The starting design is a minibinder of 84 residues, built from two helices and modelled against an SRPBCC family protein from Nitrososphaera sp.

Target: MAREKYEVVILAPAEKVFAHMDDINNVGWHMSAESSMPMMGSRLELEVIDDRKGIGAAYRWKGSVMGMVIDIQETVTKWIENKEKTWQTIGKPKMIVMSDYIMHLLLTPTERGTRVLFEIDYSLPKTPWGWIIGTLLARRYARWCIQRACEDTKSVLESHHL

Starting binder: QHHRRDDDEDERLRRRRRRRAEAVLRILAAILRAVLRIFEALQRRAKGKLARLVKPIQVIVFVDLYMFYDTVKRRLRRRLRRAQ

Folding the sequences together gives this model.
């Protein structure tokens, strides 16, 4: 697996940072643009398979992008409230840019806020065309995903800090 | 009167910023739609091995453009949020 990481300091308590990033609607929606590209034919729906808090929580993203099937199931495998979360794909995910991933979230309190380390481990798609797409795009896509989640969280929480 | 005048000016400024941001996003969305139409036309005209090459190229180009669009959209939303 390849790995990308991103680190940011958010001027908010670890409890608020974790609650925001643990919410599937805040972190897991990067594939479903709310209204951005109707003509892309993209439609991703979230199915909550297991709504428990922590380890064993499970979600499914299903739909299509550019006429290609998307079907991703995720489950939480490590969860330490306000400190750490690991979640990963299960089964045979259907994605375009990568095949499998493991997300790692680690929070460390600082004097003025919380240090967020967000990492993704990912594999390239196994089909010939998927492998070409992944070789050219997966690193940029992975980096965009983790940066977007961190920076959006920072913007939201530091705005509401007022 | 002065209070109402200040409120009216603030509201006009917020509307102008929002309209500008919306215009930028409309232009970017129109570019993305045009790119998609071009690739769809190429897909229909391409045969055999060429048709197999068009789809991967379309995916790479479109995903990169979408990531750019999303980044601009989020940056504009952050700026509008801070201006309040």
């Amino acid at each position: 697996m390849a790995r990308e990481k991103y680190e940011v300091v958010i001027l908010a308590p670890a409890e608020k940072v974790f609650a925001h990033m643990d919410d599937i609607n805040n972190v897991g929606w990067h594939m479903s643009a709310e209204s951005s590209m109707p003509m892309m034919g993209s439609r991703l729906e979230l199915e909550v398979i297991d709504d428990r808090k922590g380890i064993g929580a499970a979600y499914r993203w299903k739909g299509s992008v550019m006429g290609m099937v998307i079907d991703i199931q995720e489950t939480v495998t490590k969860w330490i409230e306000n400190k750490e979360k690991t979640w990963q794909t299960i089964g045979k995910p259907k994605m375009i840019v990568m095949s499998d991933y493991i997300m790692h979230l680690l929070l460390t309190p600082t004097e003025r806020g919380t240090r967020v380390l967000f990492e993704i481990d990912y594999s390239l798609p196994k089909t010939p065309w998927g492998w070409i797409i992944g070789t050219l795009l997966a690193r940029r896509y992975a980096r965009w995903c983790i940066q977007r989640a961190c920076e959006d969280t920072k913007s939201v929480l530091e705005s509401h800090h007022l | 009167q002065h209070h109402r005048r200040d409120d009216d000016e603030d509201e006009r400024l917020r509307r102008r910023r929002r309209r500008r941001a919306e215009a930028v996003l409309r232009i970017l969305a129109a570019i993305l739609r045009a790119v998609l139409r071009i690739f769809e036309a190429l897909q229909r005209r391409a045969k055999g091995k060429l048709a197999r090459l068009v789809k991967p190229i379309q995916v790479i180009v479109f995903v990169d453009l979408y990531m750019f669009y999303d980044t601009v959209k989020r940056r504009l939303r952050r700026r509008l949020r801070r201006a309040q």

The binder's second helix makes most of the contacts. It runs from the target's Trp129 across a nonpolar surface that includes Met66, Ile133 and Trp144, then reaches the charged Arg148 and Asp152. All structures and binding effects here come from computation, with no measurement behind them. Each mutant is compared with the parent, the best design so far, and all mutations are in the binder.

## Ile60→Ser

Ile60 rests against the target's Ile133 and Leu136. Replacing it with serine is predicted to be harmful, and the parent stays. Ser60 only grazes target Ile133 and Leu137, probably because it is too small and polar to cover this greasy patch.

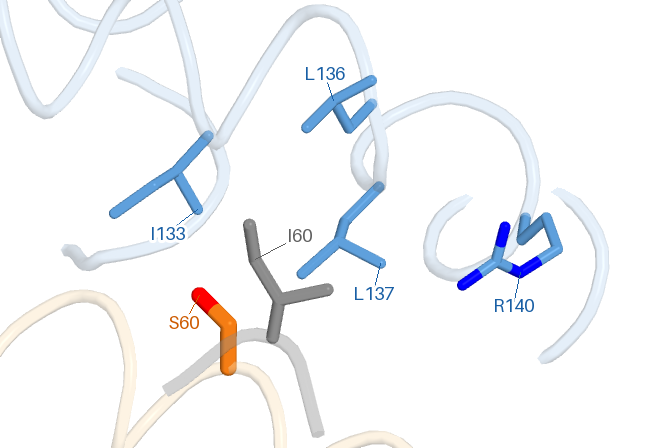
Ile60→Ser near target Ile133, Leu136 and Leu137, with the old side chain gray, the new one orange and target residues blue. Only one of the repeated predictions is pictured each time, with dashes for its possible hydrogen bonds; the discussion ignores those that don't recur across predictions.

## Pro56→Val

Pro56 lies against the target's Trp129 and Ile133. Valine here is predicted to be helpful, giving a new parent. It keeps both partners, while binder Gln58 gains contact with target Met66. Valine likely preserves the nonpolar fit while restoring the helical backbone hydrogen bond that proline cannot donate.

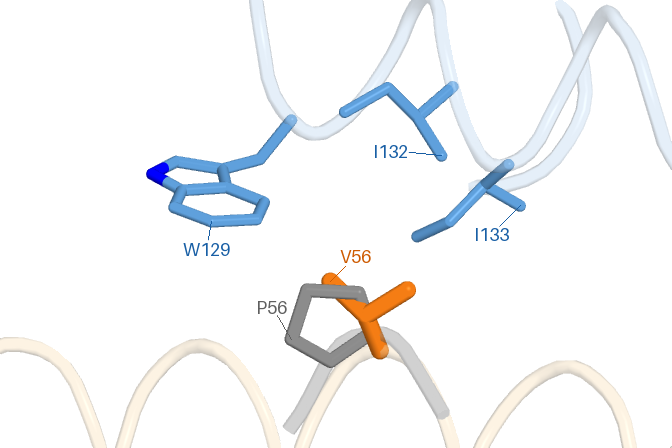
Pro56→Val beside target Trp129, Ile132 and Ile133.

## Lys73→Arg

Lys73 has no lasting contact with the target. Arginine is predicted to be harmless but brings no gain, so lysine stays. Arg73 approaches target Arg148, a pairing of like charges that apparently costs little.

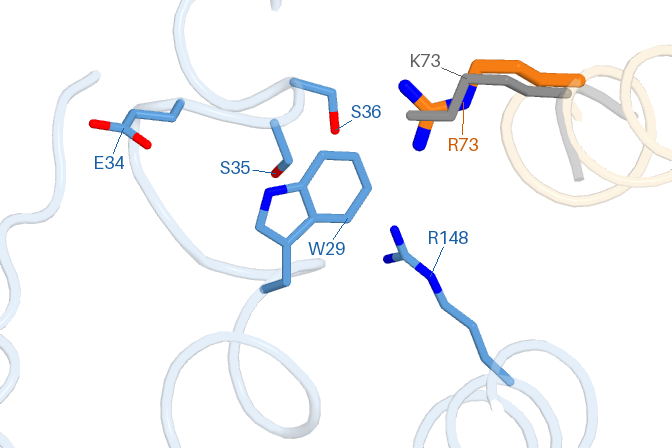
Lys73→Arg with target Ser35, Ser36 and Arg148.

## Val59→Ile

Val59 nestles among the target's Met66, Met68, Ile96 and Ile133. The larger isoleucine is predicted to be harmless, and the parent is unchanged. It meets the same residues, suggesting that valine already covers this site adequately.

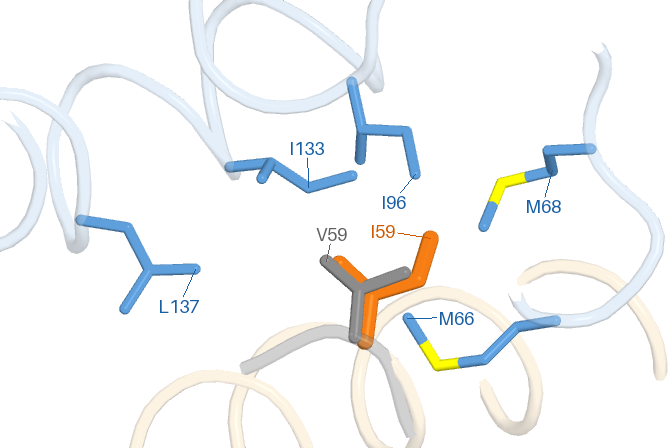
Val59→Ile among target Met66, Met68, Ile96 and Ile133.

## Asp10→Arg, Leu36→Asn and Asp70→Asn

Asp10 makes no regular target contact, Leu36 touches target Met40, and Asp70 lies against target Trp144 while forming a salt bridge with Arg148. Together the mutations are predicted to be harmful and are dropped. Arg10 finds no partner, Asn36 only brushes Met40, and Asn70 contacts target Trp29 and Trp144 without the salt bridge. Lost packing or charge pairing may matter in this parent, but no single mutation can be blamed.

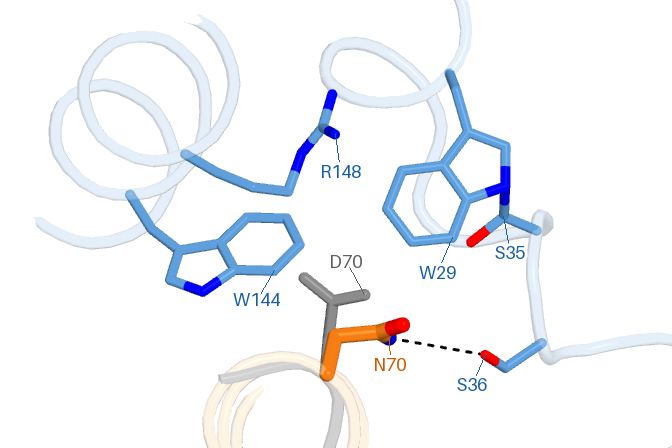
Asp70→Asn with target Trp29, Trp144 and Arg148.

## Phe62→Met, Thr71→Asp and Arg78→Ala

On the target, Phe62 contacts Met40 and Met66, Thr71 skims Trp144, and Arg78 leans on Ser155. This combination is predicted to be helpful and becomes the parent. Met62 keeps both methionine partners, Asp71 hydrogen-bonds to Trp144, and Ala78 hardly reaches Ser155. Binder Val63 also picks up target Tyr141. The new hydrogen bond, a more flexible fit and less positive charge could each contribute.

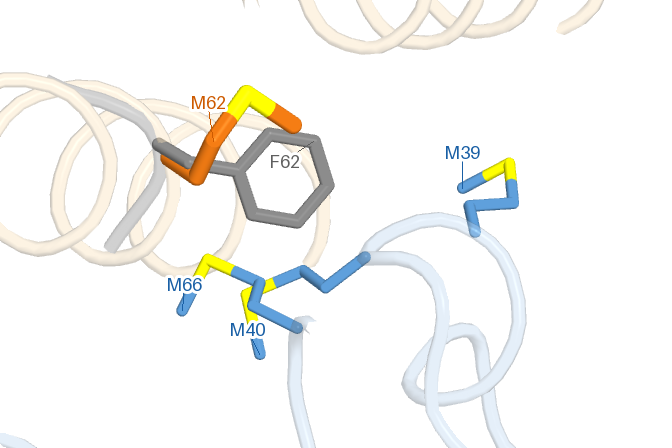
Phe62→Met beside target Met39, Met40 and Met66.

## Asp70→Asn

Asp70 still touches the target's Trp144 and pairs with Arg148. Alone in this parent, the mutation is predicted to be harmless, though it is not kept. Asn70 retains Trp144 and trades the salt bridge for a hydrogen bond to target Ser36 and a backbone hydrogen bond with Arg148. These may compensate for the lost charge.

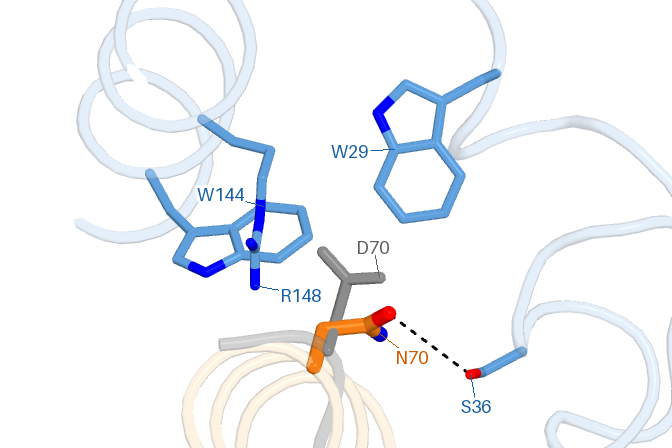
Asp70→Asn with target Ser36, Trp144 and Arg148.

## Leu36→Asn and Asp70→Asn

Leu36 sits against target Met40, and Asp70 against target Trp144 and Arg148. The double mutant is predicted to be harmless, leaving the parent in place. Asn36 holds on to Met40, and Asn70 again bonds to target Ser36. The earlier setback with this pair may therefore reflect Asp10→Arg or the different parent.

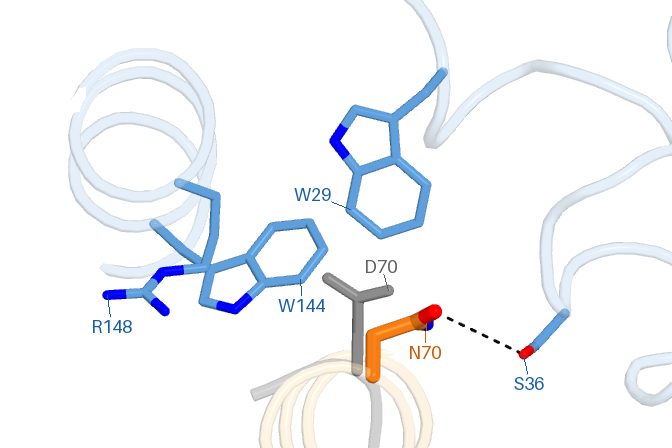
Asp70→Asn in the double mutant, near target Ser36, Trp144 and Arg148.

## Leu36→Asn and Arg74→Ser

Leu36 contacts target Met40, while Arg74 presses against the target's equally positive Arg148. The pair is predicted to be helpful, and both mutations are carried forward. Asn36 makes only glancing contacts, but Ser74 hydrogen-bonds to target Arg148 and Asp152, and binder Asp71 gains a salt bridge with Arg148. Relief of charge repulsion is a plausible explanation, although Arg74→Ser is not tested alone.

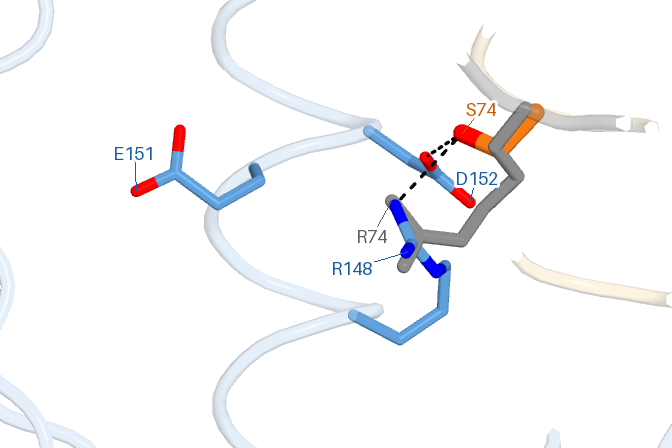
Arg74→Ser facing target Arg148, Glu151 and Asp152.

## Val59→Ile in the new parent

Val59 remains surrounded by target Met66, Met68, Ile96 and Ile133. Once more isoleucine is predicted to be harmless, and valine stays. The partners are identical, so the extra methylene seems to fit without adding anything useful.

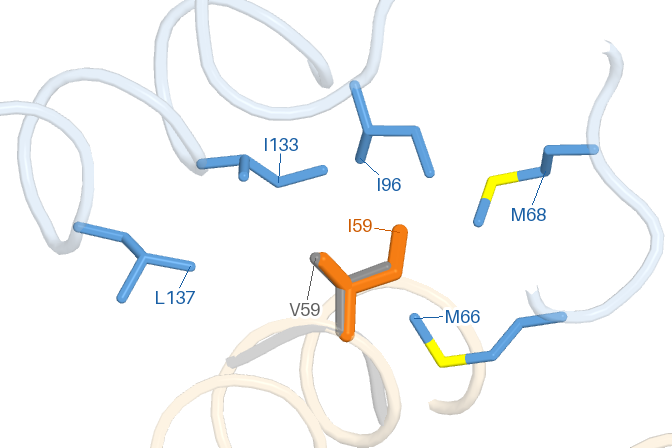
Val59→Ile with target Met66, Met68, Ile96 and Ile133.

## Lys73→Arg in the new parent

Lys73 now brushes the target's Ser35. Arginine is again predicted to be harmless and is not adopted. It finds no consistent partner, which suggests a position at the edge of the interface.

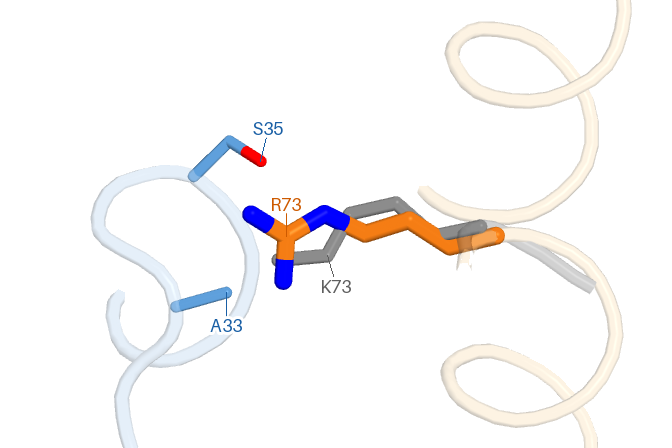
Lys73→Arg near target Ala33 and Ser35.

## Gln58→Leu, Tyr69→Asn and Lys73→Gly

Gln58 touches target Met66, Tyr69 rests on target Met39, and Lys73 grazes target Ser35. This mutant is predicted to be very harmful and is discarded. Leu58 and Gly73 make no stable target contact, and Asn69 hydrogen-bonds to target Ser36 in place of covering Met39. Binder Lys55, Val59 and Val63 also lose contacts. Removing an aromatic ring and putting glycine in the helix may unsettle the whole fit, but the effects cannot be separated.

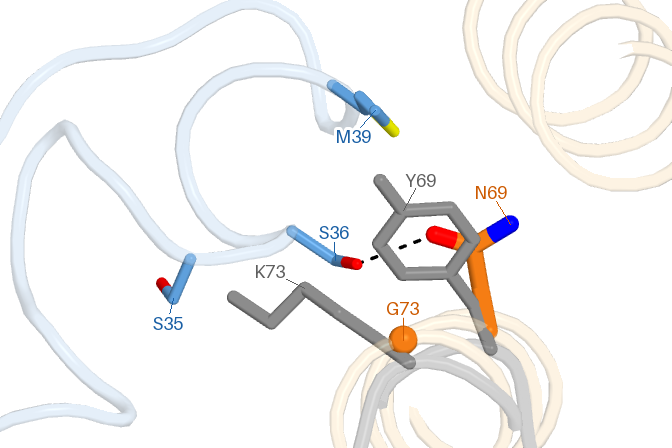
Tyr69→Asn and Lys73→Gly near target Ser35, Ser36 and Met39.

## Val56→Asp and Gln58→Met

Val56 contacts the target's Trp129 and Ile133, and Gln58 its Met66. The two mutations are predicted to be harmful, so the parent stands. Met58 keeps its partner, while Asp56 hydrogen-bonds to Trp129 but loses Ile133. Binder Lys55 also loses its bond to the Met66 backbone. A carboxylate on this nonpolar surface is the likelier cause, though neither change is isolated.

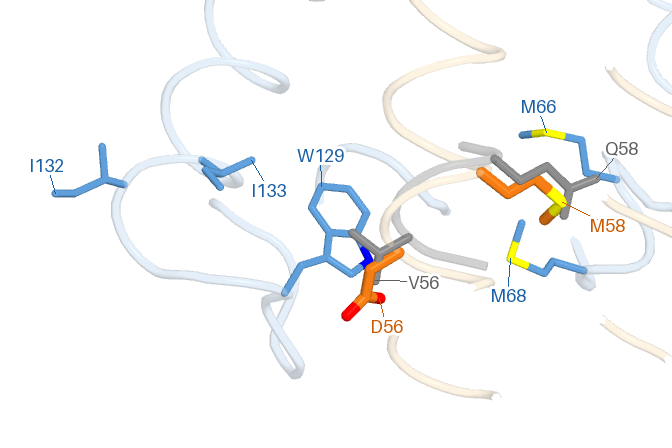
Val56→Asp and Gln58→Met with target Met66, Trp129 and Ile133.

## His3→Asp

His3 sits in a loop at the binder's amino terminus, clear of the target. The swap is predicted to be harmless and is not retained. Asp3 makes no contact either, presumably being too remote to matter.

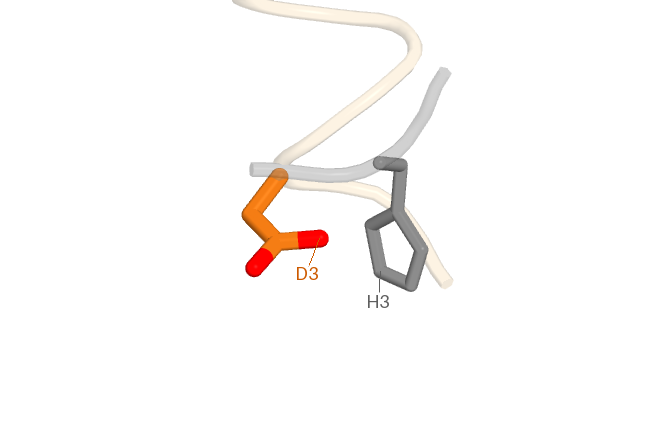
His3→Asp, with no target residue near enough to draw.

## Lys55→Arg

Lys55 hydrogen-bonds to the backbone of target Met66 and lies along target Met68. Arginine is predicted to be harmless, and lysine remains. Both contacts survive, probably because either residue offers a long chain tipped with a hydrogen-bond donor.

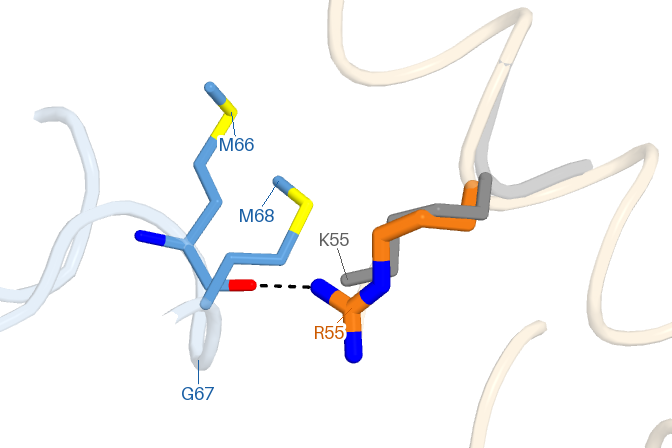
Lys55→Arg beside target Met66, Gly67 and Met68.

## Asn36→Trp, Met62→Trp and Asp71→Trp

Asn36 skims the target's Met39, Met40, Gly41 and Met66, and Met62 contacts target Met40 and Met66. Asp71 bonds to target Trp144 and Arg148. The tryptophans are predicted to be harmful as a set, and none is kept. Trp36 and Trp62 both reach Met39 and Met66, but Met62's contact with Met40 is gone and Trp71 has no regular partner. Crowding and the loss of Asp71's polar bonds are both plausible causes.

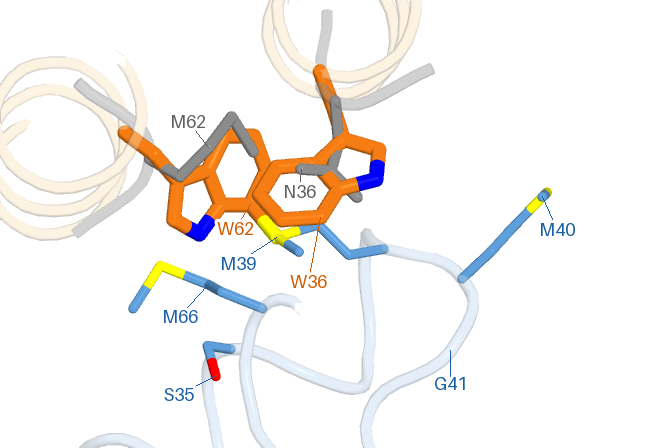
Met62→Trp and Asn36→Trp near target Met39, Met40 and Met66.

## Leu32→Tyr

Leu32, on the first helix, touches the target's Met39. Tyrosine is predicted to be harmless, and the parent holds. The ring also reaches target Met40, but binder Met62 loses that contact, so the two changes may cancel.

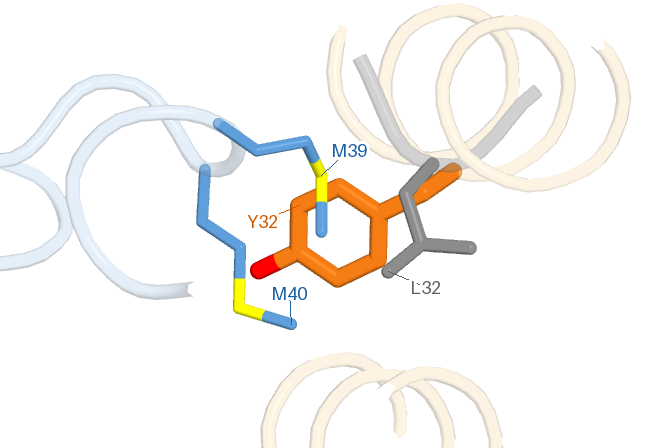
Leu32→Tyr beside target Met39 and Met40.

## The final design

The best design carries Leu36→Asn, Pro56→Val, Phe62→Met, Thr71→Asp, Arg74→Ser and Arg78→Ala. It is predicted to bind far better than the start, with a confidently modelled interface.

Final binder: QHHRRDDDEDERLRRRRRRRAEAVLRILAAILRAVNRIFEALQRRAKGKLARLVKVIQVIVMVDLYMFYDDVKSRLRARLRRAQ

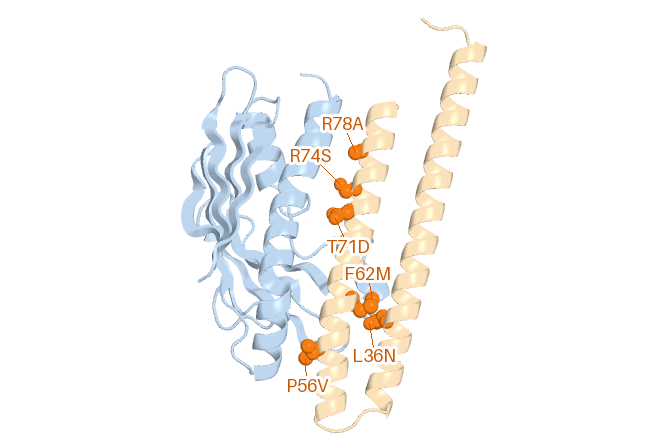
The final complex, with the target pale blue, the binder pale orange and side chains that differ from the start as orange spheres.

The predictions favor a nonpolar face along the binder's second helix. Valine at 56, valine or isoleucine at 59, and isoleucine at 60 cover the target's patch around Trp129, Ile133 and Leu136. Binder Met62 and Tyr69 meet the target's methionines. Binder Val63, Tyr66 and Met67, never varied, extend the face toward target Tyr141 and Trp144.

Around that core, the models favor matched polar groups: lysine or arginine at binder position 55 for the target's Met66 backbone, and binder Asp64, also never varied, opposite target Arg140. Near target Trp144, Arg148 and Asp152, they favor binder Asp71 and Ser74, each introduced with other changes, and accept aspartate or, in a later parent, asparagine at 70.

The clearest thing to avoid is a small polar residue at binder position 60. Combined mutants also argue against a charge at 56, tryptophans together at 36, 62 and 71, and changing Gln58 while cutting back Tyr69 and placing glycine at 73.